User: How does a small helical binder cover a sheet whose exposed face is greasy but bordered by charges? The target is a DUF4440 domain-containing protein from Mucilaginibacter, and the minibinder has 88 residues.

Target: MTMPRLFLRIFFSVMFALAGSFSAKAQSAVFRPKDAALFKTIAHMDSVMFDAFNNRNLDVMKGLFTADVEFYNDGKGLTGYDGTMAGFKGIFENKQAADLRRDLLPESLEVYPMPGFGAIEMGTHRFTHTENGKPVIGVMKFIHVWQLKNGQWKVSRVVSVGH

Starting binder: MTEKERKVLEAAKQLGEDLDKLKAEIERMEAIEGLTEEAKAITRIIKLVYQVEAKAFERGEVDLDPSLAAINPMIGLIKSLEEQEAKQ

The predicted pose of the binder on its target:
Amino acid sequence: MTMPRLFLRIFFSVMFALAGSFSAKAQSAVFRPKDAALFKTIAHMDSVMFDAFNNRNLDVMKGLFTADVEFYNDGKGLTGYDGTMAGFKGIFENKQAADLRRDLLPESLEVYPMPGFGAIEMGTHRFTHTENGKPVIGVMKFIHVWQLKNGQWKVSRVVSVGH
Amino acid sequence: MTEKERKVLEAAKQLGEDLDKLKAEIERMEAIEGLTEEAKAITRIIKLVYQVEAKAFERGEVDLDPSLAAINPMIGLIKSLEEQEAKQ
Repeated sequence: MTMPRLFLRIFFSVMFALAGSFSAKAQSAVFRPKDAALFKTIAHMDSVMFDAFNNRNLDVMKGLFTADVEFYNDGKGLTGYDGTMAGFKGIFENKQAADLRRDLLPESLEVYPMPGFGAIEMGTHRFTHTENGKPVIGVMKFIHVWQLKNGQWKVSRVVSVGH
Repeated sequence: MTEKERKVLEAAKQLGEDLDKLKAEIERMEAIEGLTEEAKAITRIIKLVYQVEAKAFERGEVDLDPSLAAINPMIGLIKSLEEQEAKQ
């Protein structure tokens, strides 16, 4: 183990001690939203975004992200708005990815308000497609930060990672 | 001062102290060399939460627990990701 990794383990222990003061049941509890209306709204927005993805609707995708979005996709690094839209365009135009589909695991969905800003969405989603006639399945955890601007919900941060 | 007013003032003081601790921990995370790109991305989200809540606190808003509840799950994800990297 290199020095940076040992150092990271020490810092994570301190950070978890602080963070433990903010949550009583993060380890085993089923998520129970305090704001049921916000939960329904963000669940709806998630479905709007990934219906657009699954139906290759680039015009809808373009309207769902802020101009300053930070998008991290596993294996592709961090992209801004233009790189993110180019990535979706590339997927939508790739005949080898024509059956690529995203599905939310609905029991995994968690939504946290950010008063005066928007909301944090967390969960697990599954990507499925066919390679060389064989099904390929990727299960990934995600964080979406939704921002409410001028009456419109847009994503300003995306993290999607394996595991 | 009423007992209700005293309890509100004590809660606001504790919240300010918790926000200061969170700021310090974010700064420590940002200084770590060799943090994975996914952990860096999640740390930037934690920083955004802090910035929104600190601004709300400066405006006198004291009901910040709902958004701060997201911090533990995000730190848990960072820990999981860094543990996977350490095993390689």

Model: It has to bury nonpolar side chains while accommodating the polar rim, here mainly with its second and third helices. All structures and binding outcomes are predictions, and none is measured. Each mutant is compared with the parent, the best design so far.

User: Does the binder bind better with tyrosine in place of Ile32?

Model: No, predicted binding is about the same, so the parent stays. This loop isoleucine rests on the target's Phe7 and Phe11, whereas tyrosine finds no lasting partner in a shifted pose. Those contacts appear dispensable.

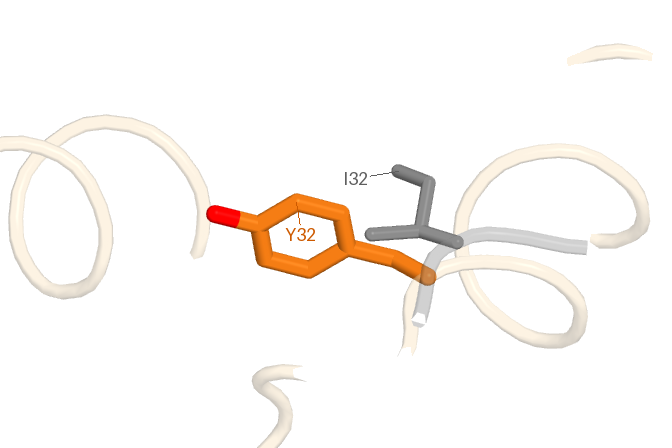
Tyrosine (orange) in place of Ile32 (gray), with the old binder overlaid on the new pose and no target residue, otherwise blue, near enough to draw. The close-ups each come from a single predicted structure, whose polar contacts are dashed; the description keeps to bonds found in a majority of the models.

User: What would you expect alanine in place of Asn72 to do to binding?

Model: Probably nothing, and the parent stays. In helix 3, asparagine touches the target's Ala19 and hydrogen-bonds to its Gly20 backbone. Alanine only grazes target Phe16 and Ala19, though new contacts elsewhere may compensate.

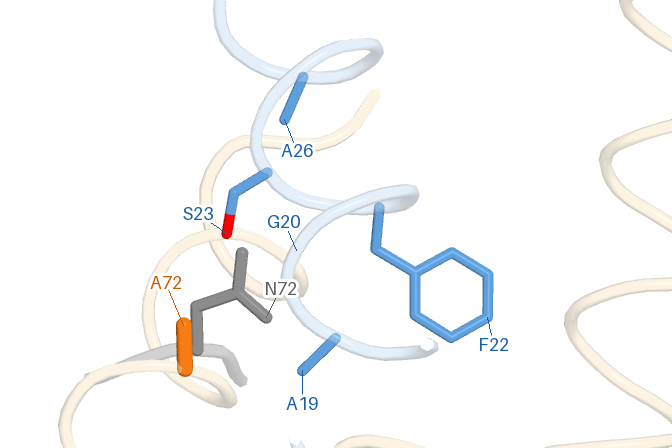
Alanine in place of Asn72, near target Ala19, Gly20 and Phe22.

User: Does the mutant with asparagine in place of Glu53 retain less affinity than the parent?

Model: No, it is predicted to hold more, and becomes the parent. The helix 2 glutamate hardly reaches target Met114 and Pro115. Asparagine settles against Pro115, and the pose shifts so that binder Ala56 does too. A shorter, neutral side chain may let the helix approach this nonpolar edge without burying a charge.

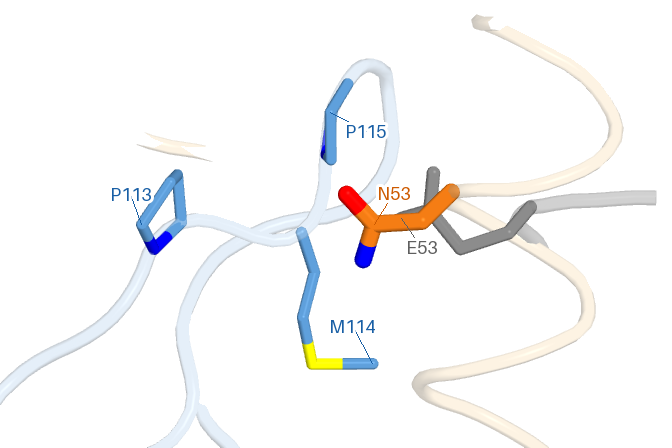
Asparagine in place of Glu53, beside target Pro113, Met114 and Pro115.

User: Is binding better with tryptophan in place of Glu38?

Model: No, it is predicted to be worse, so glutamate stays. Both lie against target Tyr72 and Val161 from helix 2, but only glutamate hydrogen-bonds to target His163. The pose shifts, and binder Ala56 leaves target Pro115. The lost bond or added bulk may outweigh removing a negative charge near the target's Asp74.

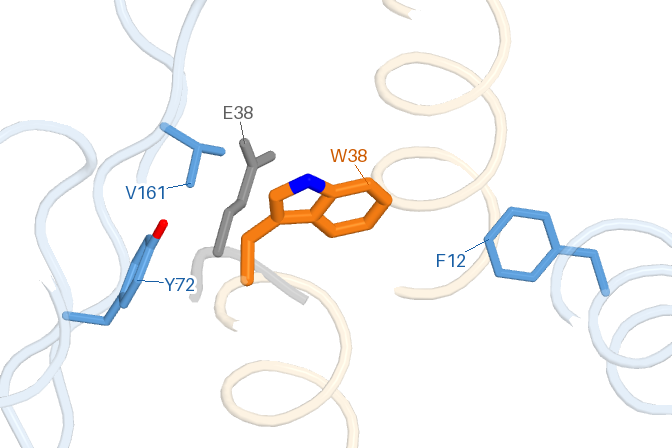
Tryptophan in place of Glu38, with target Phe12, Tyr72 and Val161 and the old binder overlaid on the new pose.

User: What should alanine in place of Pro73 do to binding, if anything?

Model: Probably strengthen it, and this mutant becomes the parent. Either residue touches target Tyr112, but the pose shifts, bringing binder Asp65 to target Lys34 and binder Ala70 to target Pro113. Proline lacks the backbone hydrogen that helices use for bonding, so alanine may let helix 3 sit more comfortably.

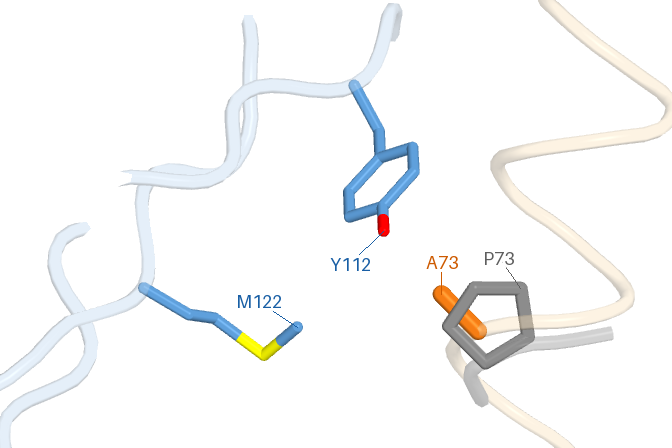
Alanine in place of Pro73, beside target Tyr112 and Met122.

User: Does arginine in place of Glu37 leave less affinity?

Model: Yes, far less in the prediction, so it is dropped. This helix 2 glutamate only brushes target Tyr72, while arginine lies against it. However, the pose shifts, separating binder Glu38 from target His163 and binder Val49 from target Met114. The charge reversal may disturb how the helix docks.

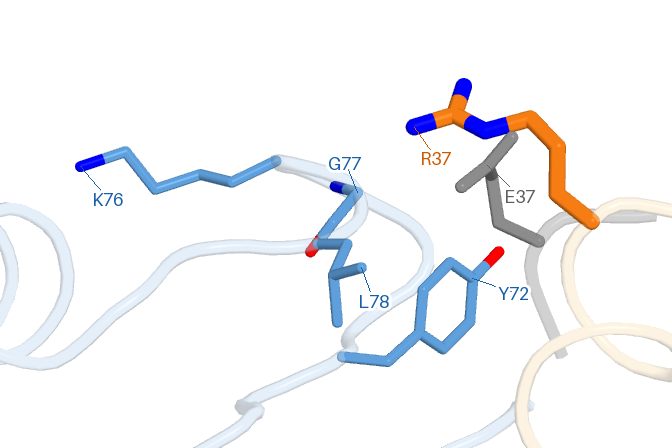
Arginine in place of Glu37, with target Tyr72, Lys76 and Leu78 and the old binder overlaid.

User: Does lysine in place of Glu37 improve on the parent?

Model: No, modelled binding is far worse, and glutamate stays. Lysine also meets target Tyr72 in a shifted pose, and binder Val49 and Val52 lose target Ile120 and Pro115, respectively. Similar results from arginine and lysine suggest that charge matters here, even though the glutamate makes little contact.

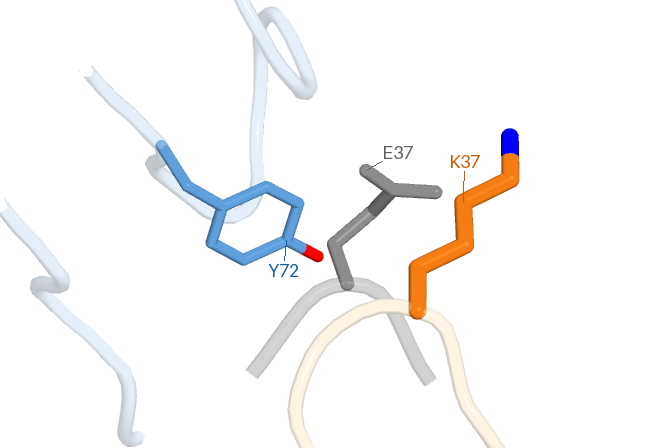
Lysine in place of Glu37, with target Tyr72 and the old binder overlaid.

User: What do you expect from methionine in place of Arg44?

Model: Probably no change in binding, so the parent stays. Arginine forms a salt bridge from helix 2 to target Glu70, and methionine has no steady contact. Salt bridges often gain little over hydration of the separate charges, which may apply here.

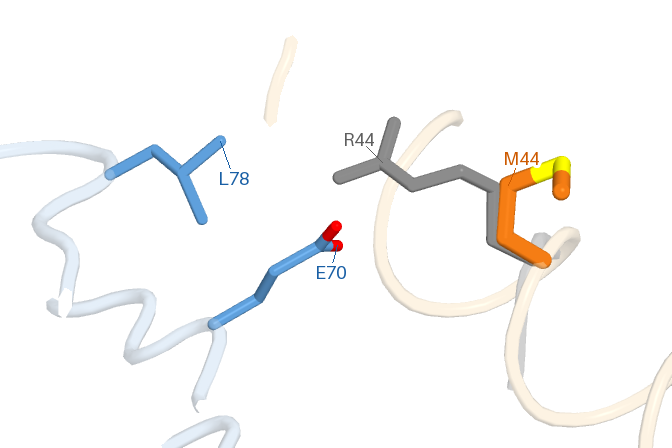
Methionine in place of Arg44, near target Glu70 and Leu78.

User: Is affinity lower with tyrosine in place of Asp65?

Model: No, it is computed to be about the same, and aspartate stays. This helix 3 position trades target Lys34 for Phe22 as the pose shifts. Binder Glu38 switches its hydrogen bond from target His163 to Tyr72, and binder Asp63 pairs with Lys34, so gains may balance losses.

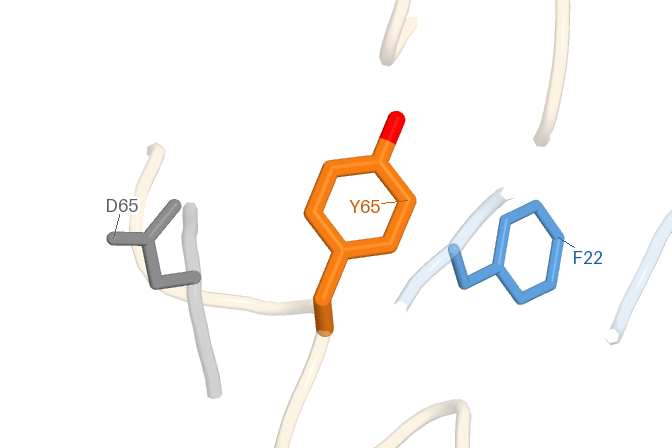
Tyrosine in place of Asp65, with target Phe22 and the old binder overlaid.

User: Does it bind better with lysine in place of Ile42?

Model: No, the prediction is about level, so isoleucine stays. From helix 2, isoleucine covers target Ile143 and Val159, while lysine keeps only Val159. Its hydrocarbon stem may supply enough nonpolar surface.

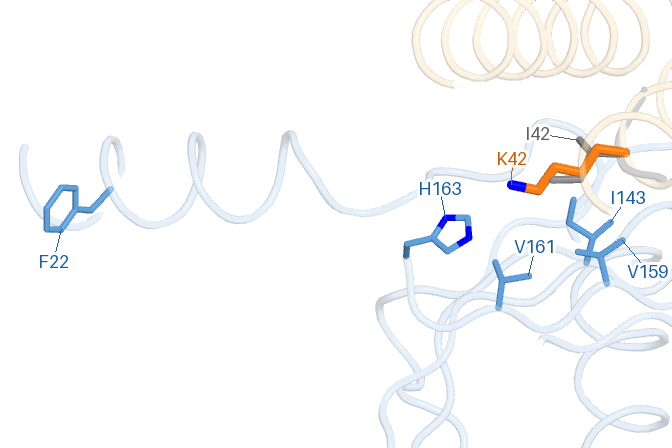
Lysine in place of Ile42, near target Ile143, Val159 and Val161.

User: How would glutamate in place of Pro66 affect binding?

Model: Probably not at all, and the parent stays. Early in helix 3, proline touches target Lys34, Asp35 and Pro113. Glutamate keeps Lys34 and Pro113 but brings its charge near Asp35, so attraction and repulsion may cancel.

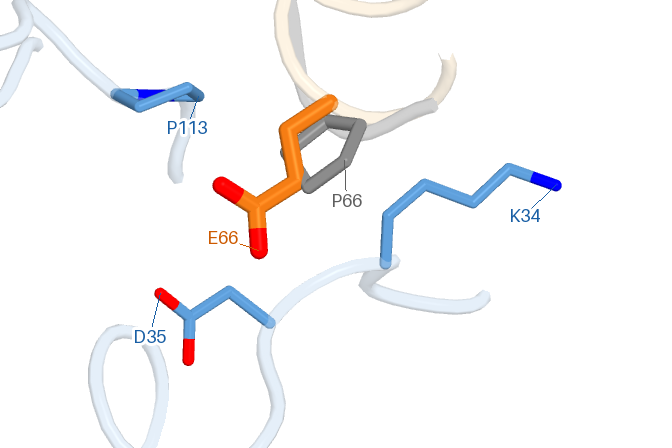
Glutamate in place of Pro66, beside target Lys34, Asp35 and Pro113.

User: Does the mutant with phenylalanine in place of Arg44 retain less affinity?

Model: No, it is predicted to retain about the same, and arginine stays. The salt bridge to target Glu70 gives way to a ring resting on target Arg157. As with methionine, the bridge seems optional.

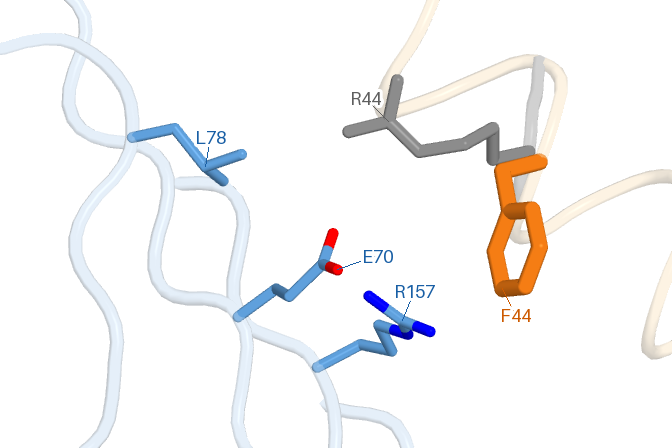
Phenylalanine in place of Arg44, near target Glu70, Leu78 and Arg157.

User: Is binding better with lysine in place of Leu77?

Model: No, it is modelled as worse, so leucine stays. In helix 3, leucine skims target Met122 and Ile143. Lysine contacts Met122 but puts a positive charge near target Lys141. Repulsion may drive the accompanying shift, in which binder Glu38 loses target His163 and binder Val49 loses target Met114.

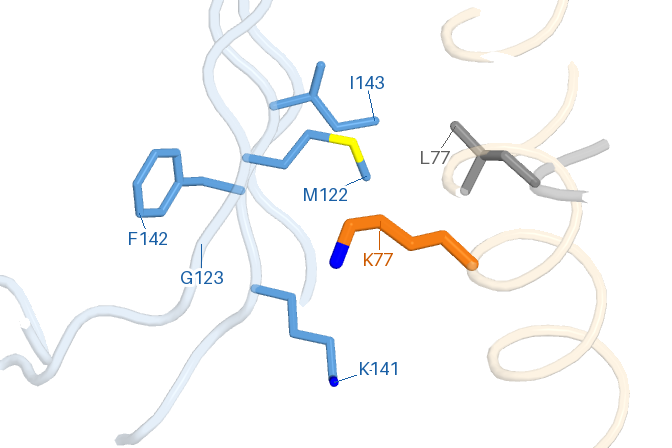
Lysine in place of Leu77, with target Met122, Lys141 and Ile143 and the old binder overlaid.

User: What would glutamate in place of Asp65 do to binding?

Model: Probably weaken it, so it is dropped. Aspartate simply touches target Lys34, while the longer glutamate forms a salt bridge with it. Yet the pose shifts, parting binder Glu38 from target His163 and binder Val49 from target Ile120. The bridge may come at the expense of the wider fit.

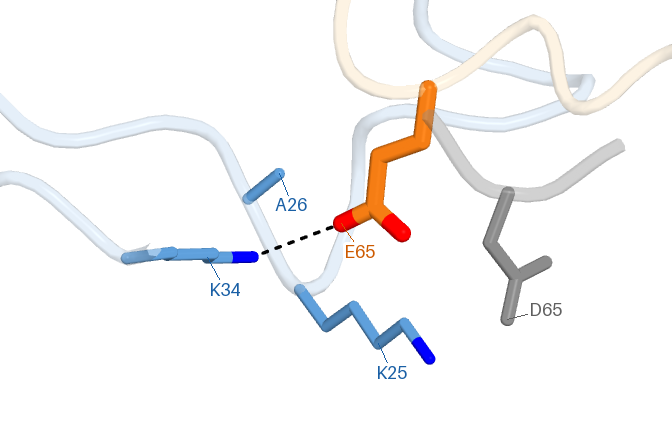
Glutamate in place of Asp65, with target Lys25, Ala26 and Lys34 and the old binder overlaid.

User: Does methionine in place of Leu77 cost affinity?

Model: No, expected affinity is about the same, and the parent stays. Methionine lies against target Met122 and Ile143, which leucine only skims, without evident benefit. Since it is long and flexible like lysine, this points to charge as lysine's problem.

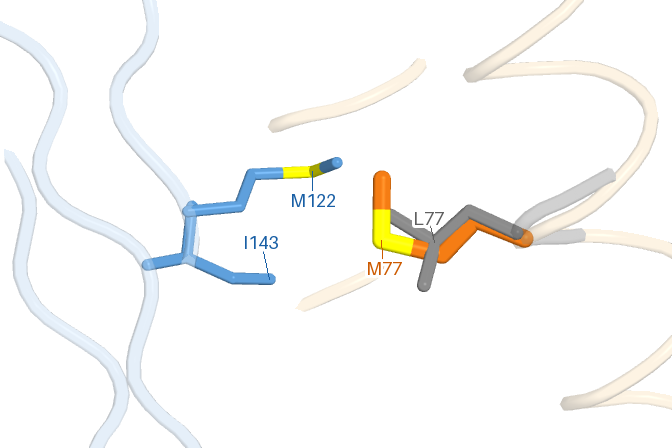
Methionine in place of Leu77, beside target Met122 and Ile143.

User: Does it bind better with methionine in place of Glu61?

Model: No, predicted binding is about the same, so glutamate stays. Either loop residue only grazes target Pro115, probably too lightly for its chemistry to matter.

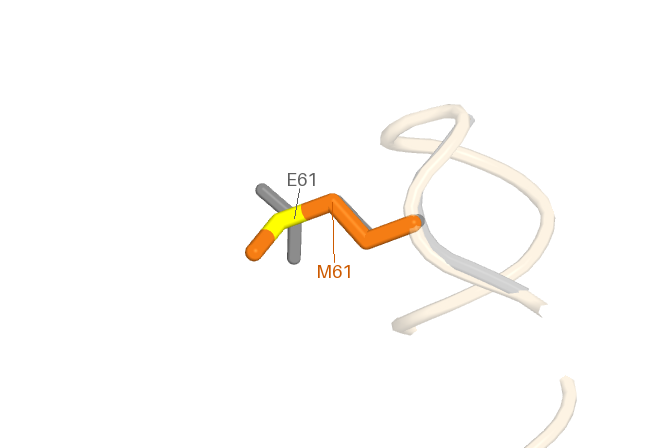
Methionine in place of Glu61, with no target residue near enough to draw.

User: What would you expect from tyrosine in place of Glu38?

Model: Probably weaker binding, and the parent stays. Like tryptophan, tyrosine keeps target Tyr72 and Val161 but loses the hydrogen bond to target His163 as the pose shifts. An aromatic ring seems a poor substitute for this flexible hydrogen-bond acceptor.

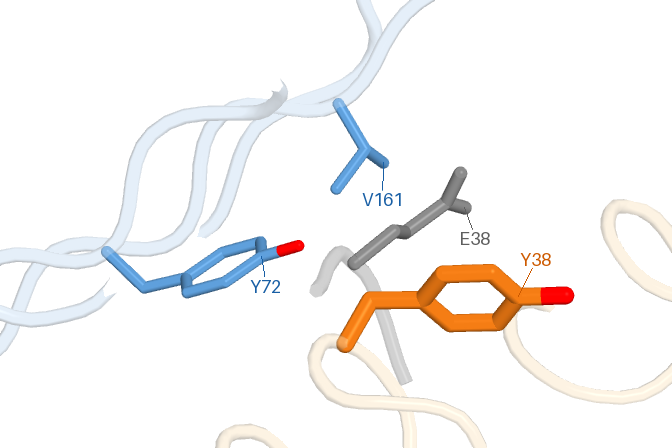
Tyrosine in place of Glu38, with target Tyr72 and Val161 and the old binder overlaid.

User: Which design is best overall?

Model: The one with asparagine in place of Glu53 and alanine in place of Pro73. It is predicted to bind far better than the start, with a confidently modelled interface.

Final binder: MTEKERKVLEAAKQLGEDLDKLKAEIERMEAIEGLTEEAKAITRIIKLVYQVNAKAFERGEVDLDPSLAAINAMIGLIKSLEEQEAKQ

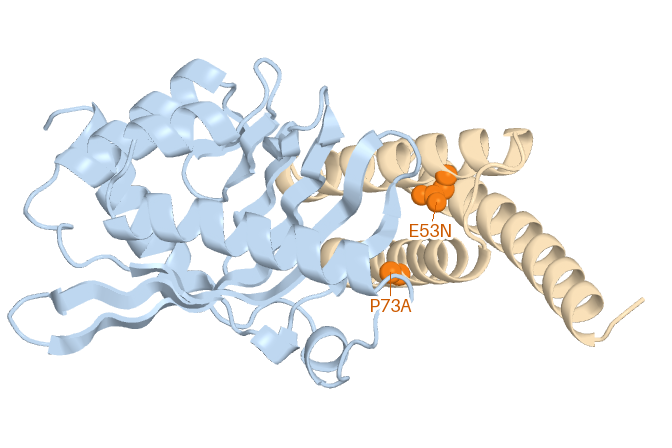
The final complex, with the target pale blue, the binder pale orange, and binder Asn53 and Ala73 as orange spheres.

User: What does this target want from a binder?

Model: The predictions favor a nonpolar face with well-placed polar edges. On helix 2, Ile42 and Ile45 cover the sheet around target Ile143, while Leu48, Val49 and Val52 gather around target Met114. On helix 3, Ala69, Ala70 and Ala73 meet target Tyr112, and Met74 meets target Ile120 and Met122. Most of these roles rest on modelled contacts alone, and position 42 tolerates lysine.

On the binder, the predictions prefer alanine to proline at 73, and neutral asparagine at 53, where the final model has it hydrogen-bonding to the backbone of target Pro113. They favor keeping glutamate at 37 and 38, and an uncharged, nonpolar side chain at 77.

They disfavor positive charge at 37 most strongly, along with aromatic rings at 38, lysine at 77 and glutamate at 65. Positions 32, 44, 61, 66 and 72 tolerate the replacements tried. An added contact or salt bridge is no guarantee of better predicted binding, especially when the rest of the interface shifts with it.